Researcher: The target is a bacterial 8-oxo-dGTP diphosphatase.

Target sequence: MKHYEVVAAVFTDEQDRIYCARRKNDGELASKWEFPGGKIEAGETSEEALIREIKEELSADIEVLDYITTVNHQYTSFKLTMHAYYTKIKKGNLVLSEHTGEKWLKRKDLMTLDWAPADIPIVEILMKNMG

Starting minibinder sequence: MENIEIELKEKFEGTAENNDGTLEFIVYKFEAKVGDEIYKIQISFAKEGDKYEPYIGMKVGDRQKPFDPEITDLLSEEEAKELAEKLIKEFLEQ

Predicted structure:
Amino acid sequence: MKHYEVVAAVFTDEQDRIYCARRKNDGELASKWEFPGGKIEAGETSEEALIREIKEELSADIEVLDYITTVNHQYTSFKLTMHAYYTKIKKGNLVLSEHTGEKWLKRKDLMTLDWAPADIPIVEILMKNMG
Amino acid sequence: MENIEIELKEKFEGTAENNDGTLEFIVYKFEAKVGDEIYKIQISFAKEGDKYEPYIGMKVGDRQKPFDPEITDLLSEEEAKELAEKLIKEFLEQ
Repeated sequence: MKHYEVVAAVFTDEQDRIYCARRKNDGELASKWEFPGGKIEAGETSEEALIREIKEELSADIEVLDYITTVNHQYTSFKLTMHAYYTKIKKGNLVLSEHTGEKWLKRKDLMTLDWAPADIPIVEILMKNMG
Repeated sequence: MENIEIELKEKFEGTAENNDGTLEFIVYKFEAKVGDEIYKIQISFAKEGDKYEPYIGMKVGDRQKPFDPEITDLLSEEEAKELAEKLIKEFLEQ
């Protein structure tokens, strides 16, 4: 019925750890882990949406890097298309505003978190590309 | 060791696309109560050609453990449950 198009940011640090954010404790995906991001608004490119969403949610200026994957997922009442990109912090630090927790994890440990379903393929790709 | 009662809490499938093609995956999420602790184990299979690559992690309290078993075939729901039991038992024996 309804179809959302979203973007997701994958941050790496100097130790090749991956930034993971925990969703609020409400709704169907309560307290699930995710890569931060949000909906693409009319007239935005994926890069523009990602820059805007990260500024809003995490108070950081970012550079959008390589494309990772596009996930298509059917939730109970809606479809989701999510485009994931590597990102880098240009200025500032990531500061939570609406997420209830955060972790920087090594790639080998990513599957220990209870991920939202649509984020799982991103996790798998990151774990396969352990560098 | 006593049998471990394991419950499937979530099962889902999906696809992802990248420059190399289409990734297909199936995820099982199990919970097991052992004593007063809840073990949460997540087993995902990603299709790579004619084979499936497993990605497995477990959490109990503040402890976390990835697993890297040598499996190349997709497991049925029951087979995945047996794997989860085996991995939890191995964890308990350490």

Modeller: All structures and outcomes here are computed predictions, not measurements, and real binding may differ.

Researcher: The first design changes binder lysine 29 to threonine and tyrosine 55 to lysine. Lys29 forms a salt bridge with target Asp114 and hydrogen-bonds to the Trp115 backbone, while Tyr55 rests against target Met111, Glu124, Met127 and Lys128. Does this cost us any binding?

Modeller: Yes, much of the predicted binding is lost. The binder has no reliable placement, so the new contacts are unknown. Threonine is probably too short to replace the links Lys29 makes, but either change could be responsible.

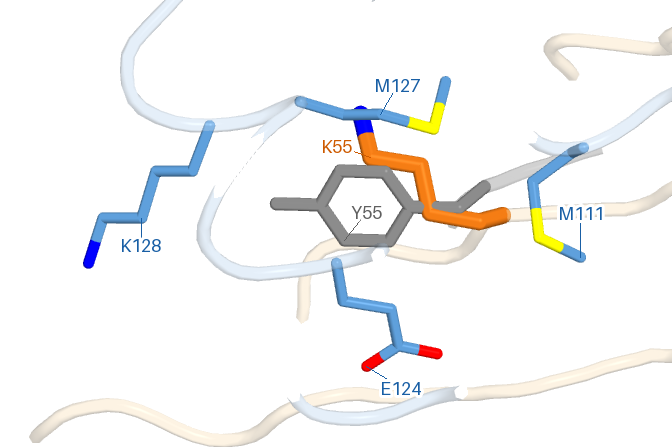
Binder tyrosine 55 to lysine, with the old side chain gray, the new one orange, and target Met111, Glu124, Met127 and Lys128 blue. These views use one predicted model apiece and draw its polar contacts as dashes; the discussion ignores those that don't recur across predictions.

Researcher: Next are asparagine 19 to leucine and glutamine 42 to lysine. Asn19, in a loop, grazes target Tyr67; Gln42 lies against target Met111 and hydrogen-bonds to the backbone there and at Leu113. Would swapping the parent sequence for this design improve our hit?

Modeller: No, it is a large predicted setback, with no dependable bound arrangement. Lysine may be a poor substitute for an amide that fits the target backbone, though the loop change could also contribute.

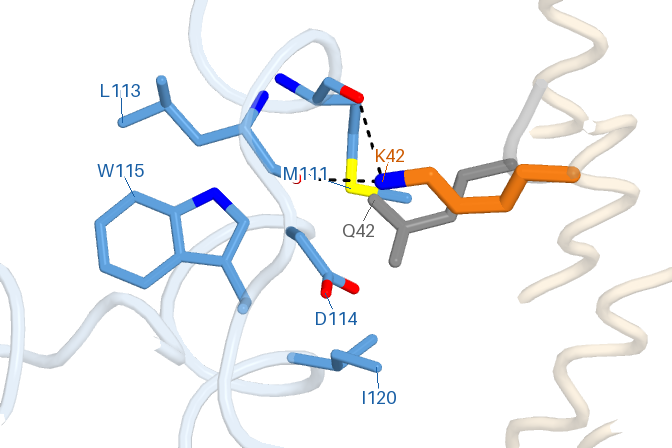
Binder glutamine 42 to lysine, with target Met111, Leu113 and Asp114.

Researcher: Binder Gln64 sits against target Thr112, and binder Pro66 against target Lys108. Does binding survive changing glutamine 64 to histidine and proline 66 to alanine?

Modeller: Not intact; it is predicted to weaken. His64 keeps the Thr112 contact, but Ala66 only brushes target Lys108, Asp109 and Thr112. Losing the proline ring's packing or rigidity may be the cause.

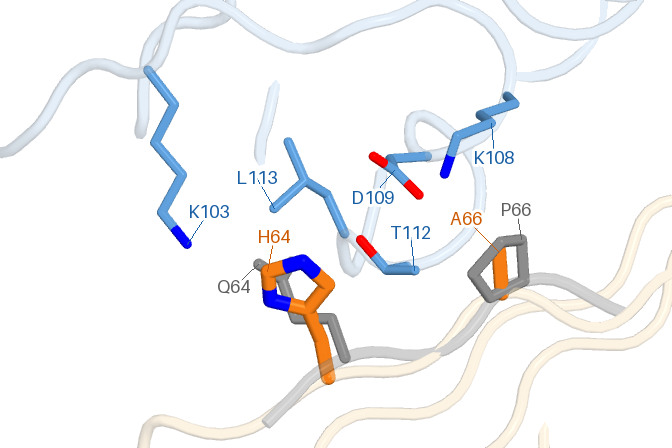
Binder glutamine 64 to histidine and proline 66 to alanine, with target Lys108, Asp109 and Thr112.

Researcher: Binder Phe25 covers target Ile120 and Pro121. Is there a cost to changing phenylalanine 25 to tyrosine, along with glutamine 64 to isoleucine beside target Thr112?

Modeller: No cost; predicted binding holds, and the parent sequence stays. The binder shifts, with Tyr25 meeting target Val71, His73 and Pro121 and hydrogen-bonding to His73. Ile64 touches target Thr112 and Asp114 and pairs backbones with Thr112. Losses elsewhere, including binder Glu10's salt bridge to target Lys32, may cancel these gains.

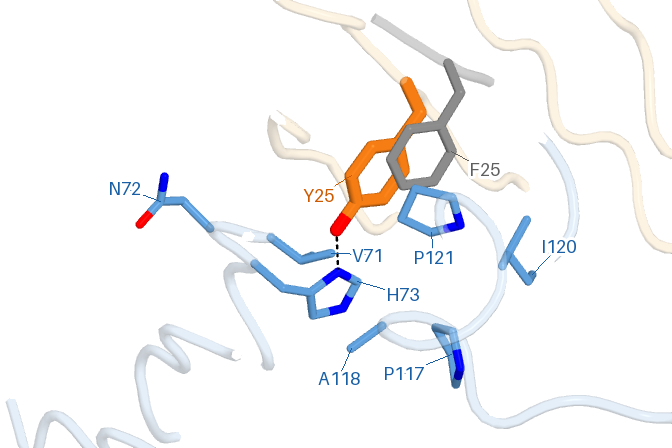
Binder phenylalanine 25 to tyrosine, with target Val71, His73, Ile120 and Pro121.

Researcher: Now take glutamate 13 to asparagine with tyrosine 55 to lysine. Glu13 hardly reaches target His73, and Tyr55 lies on the target's helical surface around Glu124. Would this design improve on the parent sequence?

Modeller: Yes, it is a large predicted improvement and becomes the parent sequence. Lys55 still contacts target Met111 and Met127 and adds a salt bridge to Glu124, which binder Ala46 now touches too. Asn13 makes no lasting contact. The charge pair is the likeliest reason, though it isn't isolated. This also suggests that the first design suffers mainly from losing Lys29.

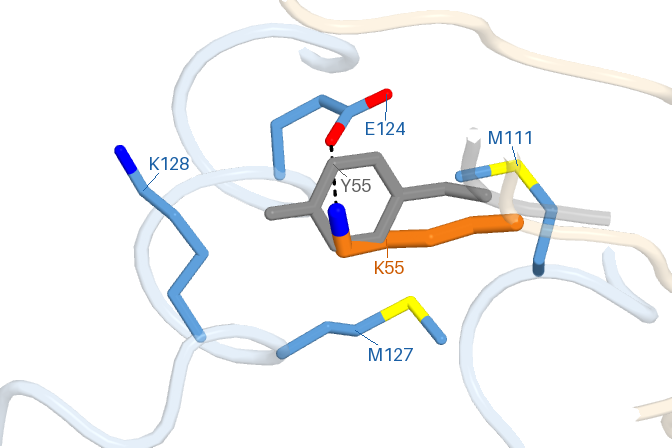
Binder tyrosine 55 to lysine, with target Met111, Glu124, Met127 and Lys128.

Researcher: On the binder's first strand, Leu8 has no stable target contact, while Glu17 makes backbone hydrogen bonds with target Tyr67, Thr69 and Thr70. Does binding come through leucine 8 to glutamate and glutamate 17 to proline intact?

Modeller: No, predicted binding weakens sharply, and no trustworthy complex emerges. Proline lacks a backbone amide hydrogen and distorts strands, so it plausibly breaks the pairing with the target. Glu8 might also unsettle the binder's fold.

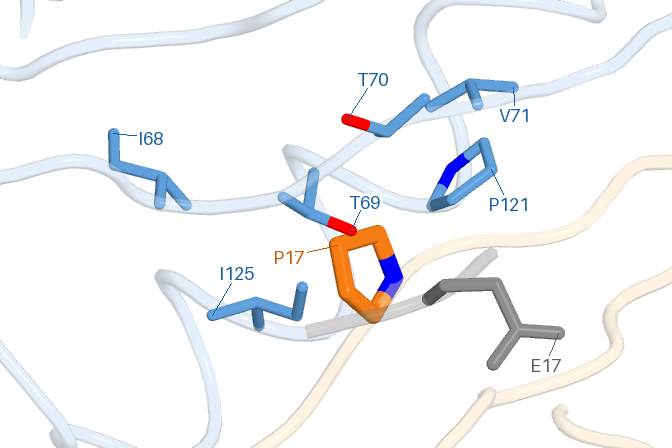
Binder glutamate 17 to proline, overlaid on the parent's pose, with target Ile68, Thr69, Thr70 and Val71.

Researcher: Binder Gln42 holds the target backbone at Met111 and Leu113, and its neighbour Ser44 touches target Met111 and hydrogen-bonds to Glu124. Do glutamine 42 to isoleucine and serine 44 to lysine cost us anything?

Modeller: Yes, the computed loss of binding is large, and the binder's position is uncertain. Isoleucine's side chain cannot form hydrogen bonds, and lysine may be too long for the serine's space, despite the acid nearby.

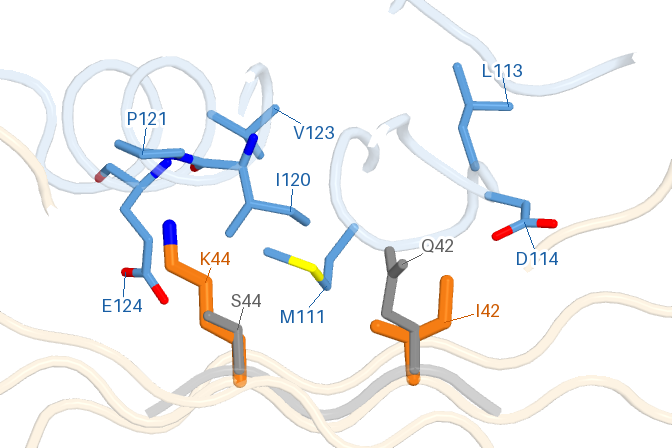
Binder glutamine 42 to isoleucine and serine 44 to lysine, overlaid on the parent's pose, with target Met111, Leu113 and Glu124.

Researcher: What about phenylalanine 25 to tyrosine with proline 66 to serine? Phe25 lies on target Ile120 and Pro121, and Pro66 now only skims target Lys108, Asp109 and Thr112. Would that swap improve our hit?

Modeller: Yes, modelled binding improves, and both changes carry forward. Tyr25 keeps the same partners, while Ser66 hydrogen-bonds to target Asp109 and the Lys108 backbone. Binder Lys55 loses touch with target Met111. The serine hydroxyl, which alanine lacks, seems the likelier source of the gain, but the changes come together.

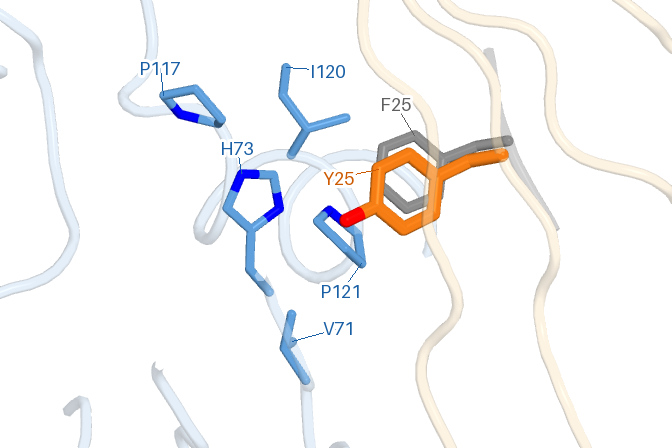
Binder phenylalanine 25 to tyrosine, with target Pro117, Ile120 and Pro121.

Researcher: Does binding survive glutamate 17 to threonine alone, where the binder makes backbone bonds with target Tyr67, Thr69 and Thr70?

Modeller: Yes, it is predicted to stay about level, so the parent sequence is kept. Thr17 makes the same bonds, suggesting that the backbone matters more here than the charge.

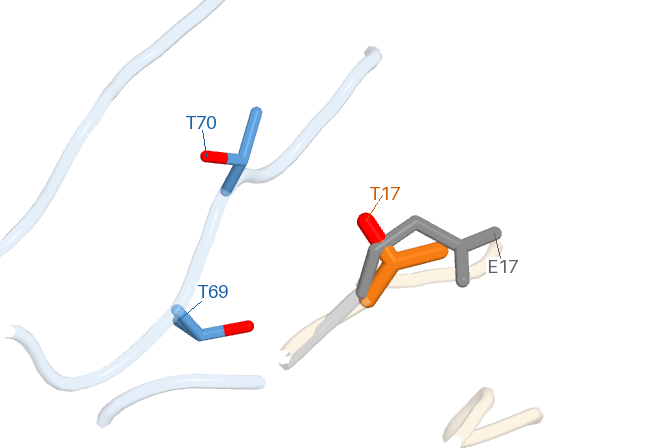
Binder glutamate 17 to threonine, with target Thr69 and Thr70.

Researcher: At that same pairing site comes glutamate 17 to asparagine, together with lysine 29 to glutamate. Lys29 bonds to target Asp114 and Trp115 but sits near the like-charged target Lys32. Does this cost us binding?

Modeller: Yes, a great deal in the prediction. Asn17 keeps the backbone bonds. Glu29 forms a salt bridge with target Lys32 but gives up Asp114 and Trp115. The binder shifts, its Glu10 losing target Lys32 and its Phe12 leaving target Ile120. The charge reversal probably sacrifices more than it gains.

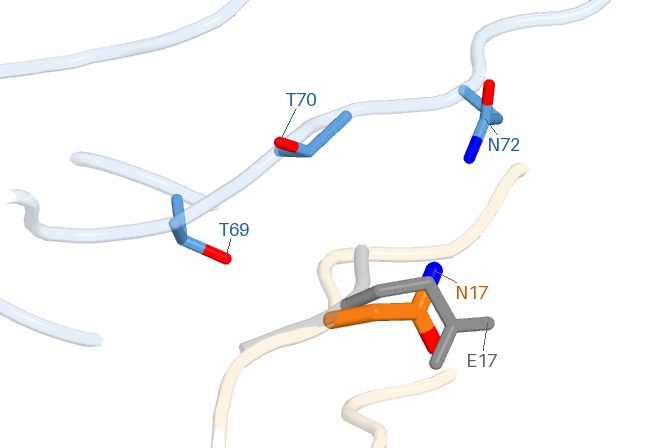
Binder glutamate 17 to asparagine, with target Thr69, Thr70 and Asn72.

Researcher: Consider glutamine 42 to leucine and glycine 57 to valine. Gln42 bonds to the target backbone, and Gly57 makes faint contact with target Met111 and Thr112. Would we do better with this design?

Modeller: No, a major setback is expected, and the binder finds no convincing placement. Leucine removes the amide's hydrogen bonds, and valine may crowd a spot where the proteins come close.

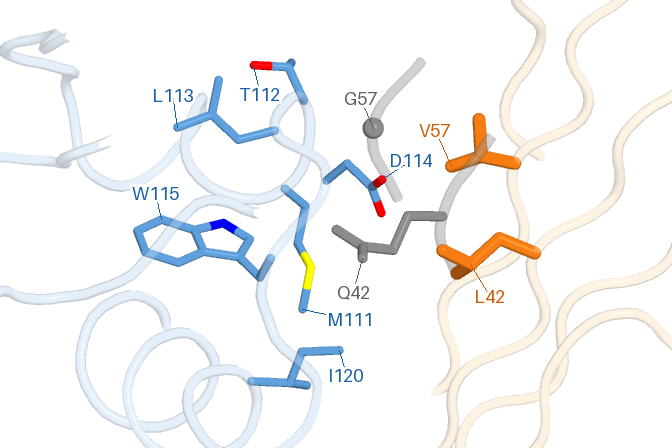
Binder glutamine 42 to leucine and glycine 57 to valine, with target Met111, Thr112 and Leu113.

Researcher: Lys40, on the binder's third strand, has no consistent target partner. Does binding stay intact on changing lysine 40 to phenylalanine?

Modeller: Yes, and it is predicted to improve, making this the parent sequence. Phe40 settles against Leu113 and Asp114 in a target loop. This lone change earns the credit, probably because the ring buries surface that the flexible lysine leaves unused.

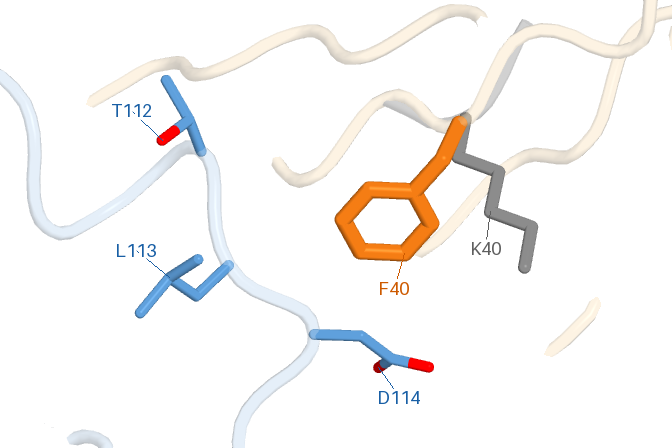
Binder lysine 40 to phenylalanine, with target Thr112, Leu113 and Asp114.

Researcher: Binder Ile56 and Gly57 both graze target Met111, and Gly57 also skims target Thr112. Do we lose anything with isoleucine 56 to phenylalanine and glycine 57 to histidine?

Modeller: Yes, predicted binding falls steeply. Phe56 has no steady contact, while His57 touches target Met111 and bonds to its backbone. Other hydrogen bonds appear, but binder Phe12 and Tyr25 leave target Ile120, and binder Leu23 leaves target Pro121. The added bulk may lever the binder off that hydrophobic patch.

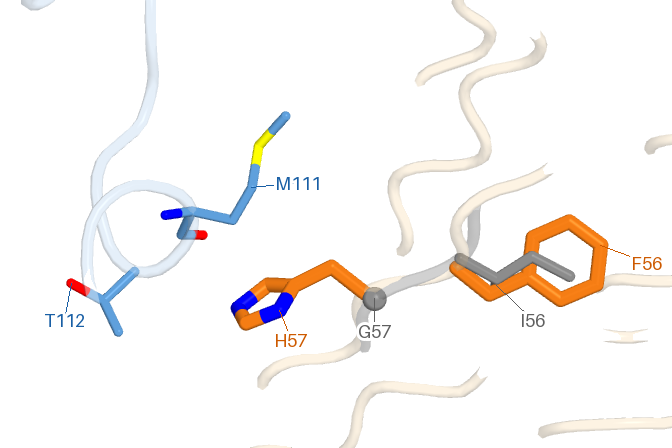
Binder glycine 57 to histidine and isoleucine 56 to phenylalanine, with the old binder overlaid on the new pose, beside target Met111 and Thr112.

Researcher: Binder Ala46 rests on target Glu124, and binder Gly57 lies by target Met111 and Thr112. Would alanine 46 to aspartate with glycine 57 to aspartate give us a better hit?

Modeller: No, modelled binding is far worse, with no well-defined complex. Asp46 may repel target Glu124, and Asp57 may force a charge into a tight space.

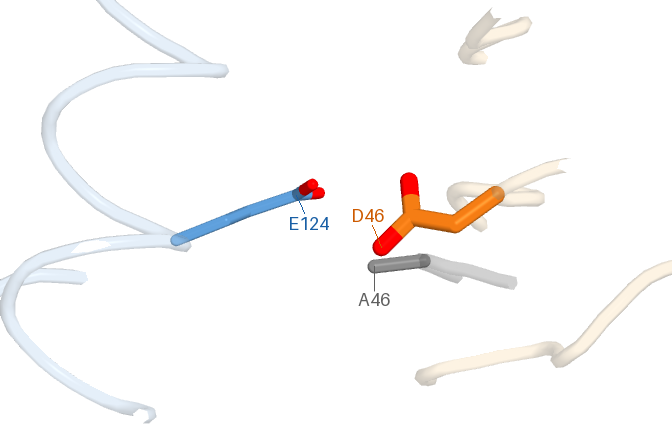
Binder alanine 46 to aspartate, with target Glu124.

Researcher: Binder Phe12 sits on target Pro117 and Ile120, and binder Gln42 bonds to target Met111 and Leu113. Does binding survive phenylalanine 12 to tyrosine and glutamine 42 to lysine?

Modeller: No, it weakens greatly in the prediction. Tyr12 keeps both contacts. Lys42 gains a salt bridge to target Asp114 but loses the backbone bonds, and binder Lys29 loses its bond to target Trp115. A charge pair apparently cannot replace that network.

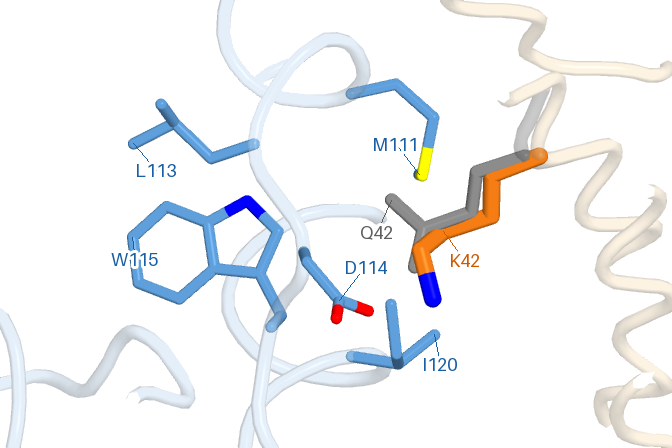
Binder glutamine 42 to lysine, with target Met111, Leu113, Asp114 and Trp115.

Researcher: Binder Glu10 pairs with target Lys32, though close to target Asp114, and binder Lys55 pairs with target Glu124 while touching Met127. Do glutamate 10 to phenylalanine and lysine 55 to arginine carry a cost?

Modeller: Yes, predicted binding drops. Phe10 meets target Pro117, and Arg55 keeps the Glu124 salt bridge while touching target Met111 and Met127. Losing the bridge to target Lys32 is a plausible cause, although arginine may share the blame.

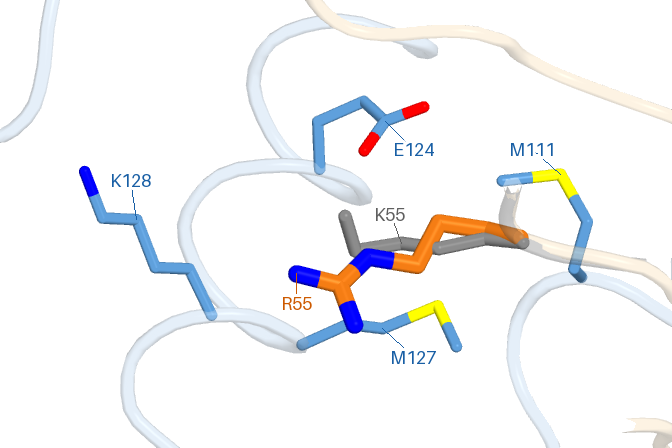
Binder lysine 55 to arginine, with target Met111, Glu124 and Met127.

Researcher: Which design is best overall?

Modeller: The one combining glutamate 13 to asparagine, phenylalanine 25 to tyrosine, lysine 40 to phenylalanine, tyrosine 55 to lysine and proline 66 to serine. It is predicted to bind far better than the start, with a confidently modelled interface.

Final sequence: MENIEIELKEKFNGTAENNDGTLEYIVYKFEAKVGDEIYFIQISFAKEGDKYEPKIGMKVGDRQKSFDPEITDLLSEEEAKELAEKLIKEFLEQ

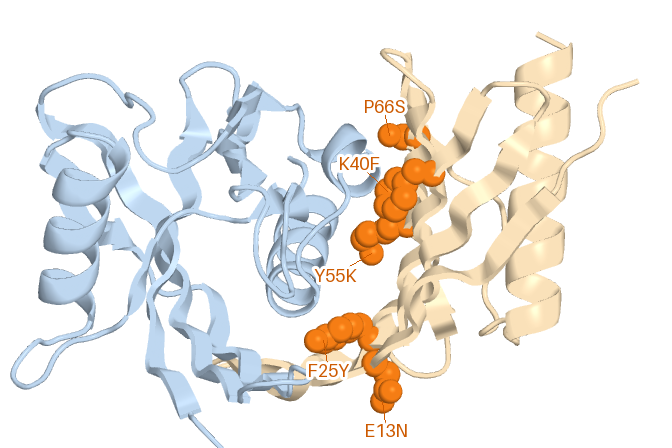
The whole final complex, with the target pale blue, the binder pale orange, and side chains that differ from the start as orange spheres.

Researcher: What does this target want from a binder?

Modeller: The predictions favor hydrophobic cover over the target helix bearing Pro117, Ile120 and Pro121, supplied by aromatic rings at binder positions 12 and 25, with Ala16, Leu23 and Val27. Along the target's stretch from Met111 to Trp115, they favor binder Gln42 for backbone hydrogen bonds, Lys29 for a salt bridge and a backbone bond, and Phe40 for packing.

Target Glu124 is best met by binder Lys55, with the small Ser44 and Ala46 alongside. Binder Ser66 appears to suit target Lys108 and Asp109, and binder Glu10 complements target Lys32. Binder position 17 pairs through its backbone and accepts threonine as well as glutamate.

The predictions disfavor designs that replace binder Gln42 or Lys29, enlarge Gly57, put proline at 17 or place an acid opposite target Glu124, though each warning rests on paired changes. New polar contacts seem not to pay when they cost the backbone bonds or the hydrophobic cover.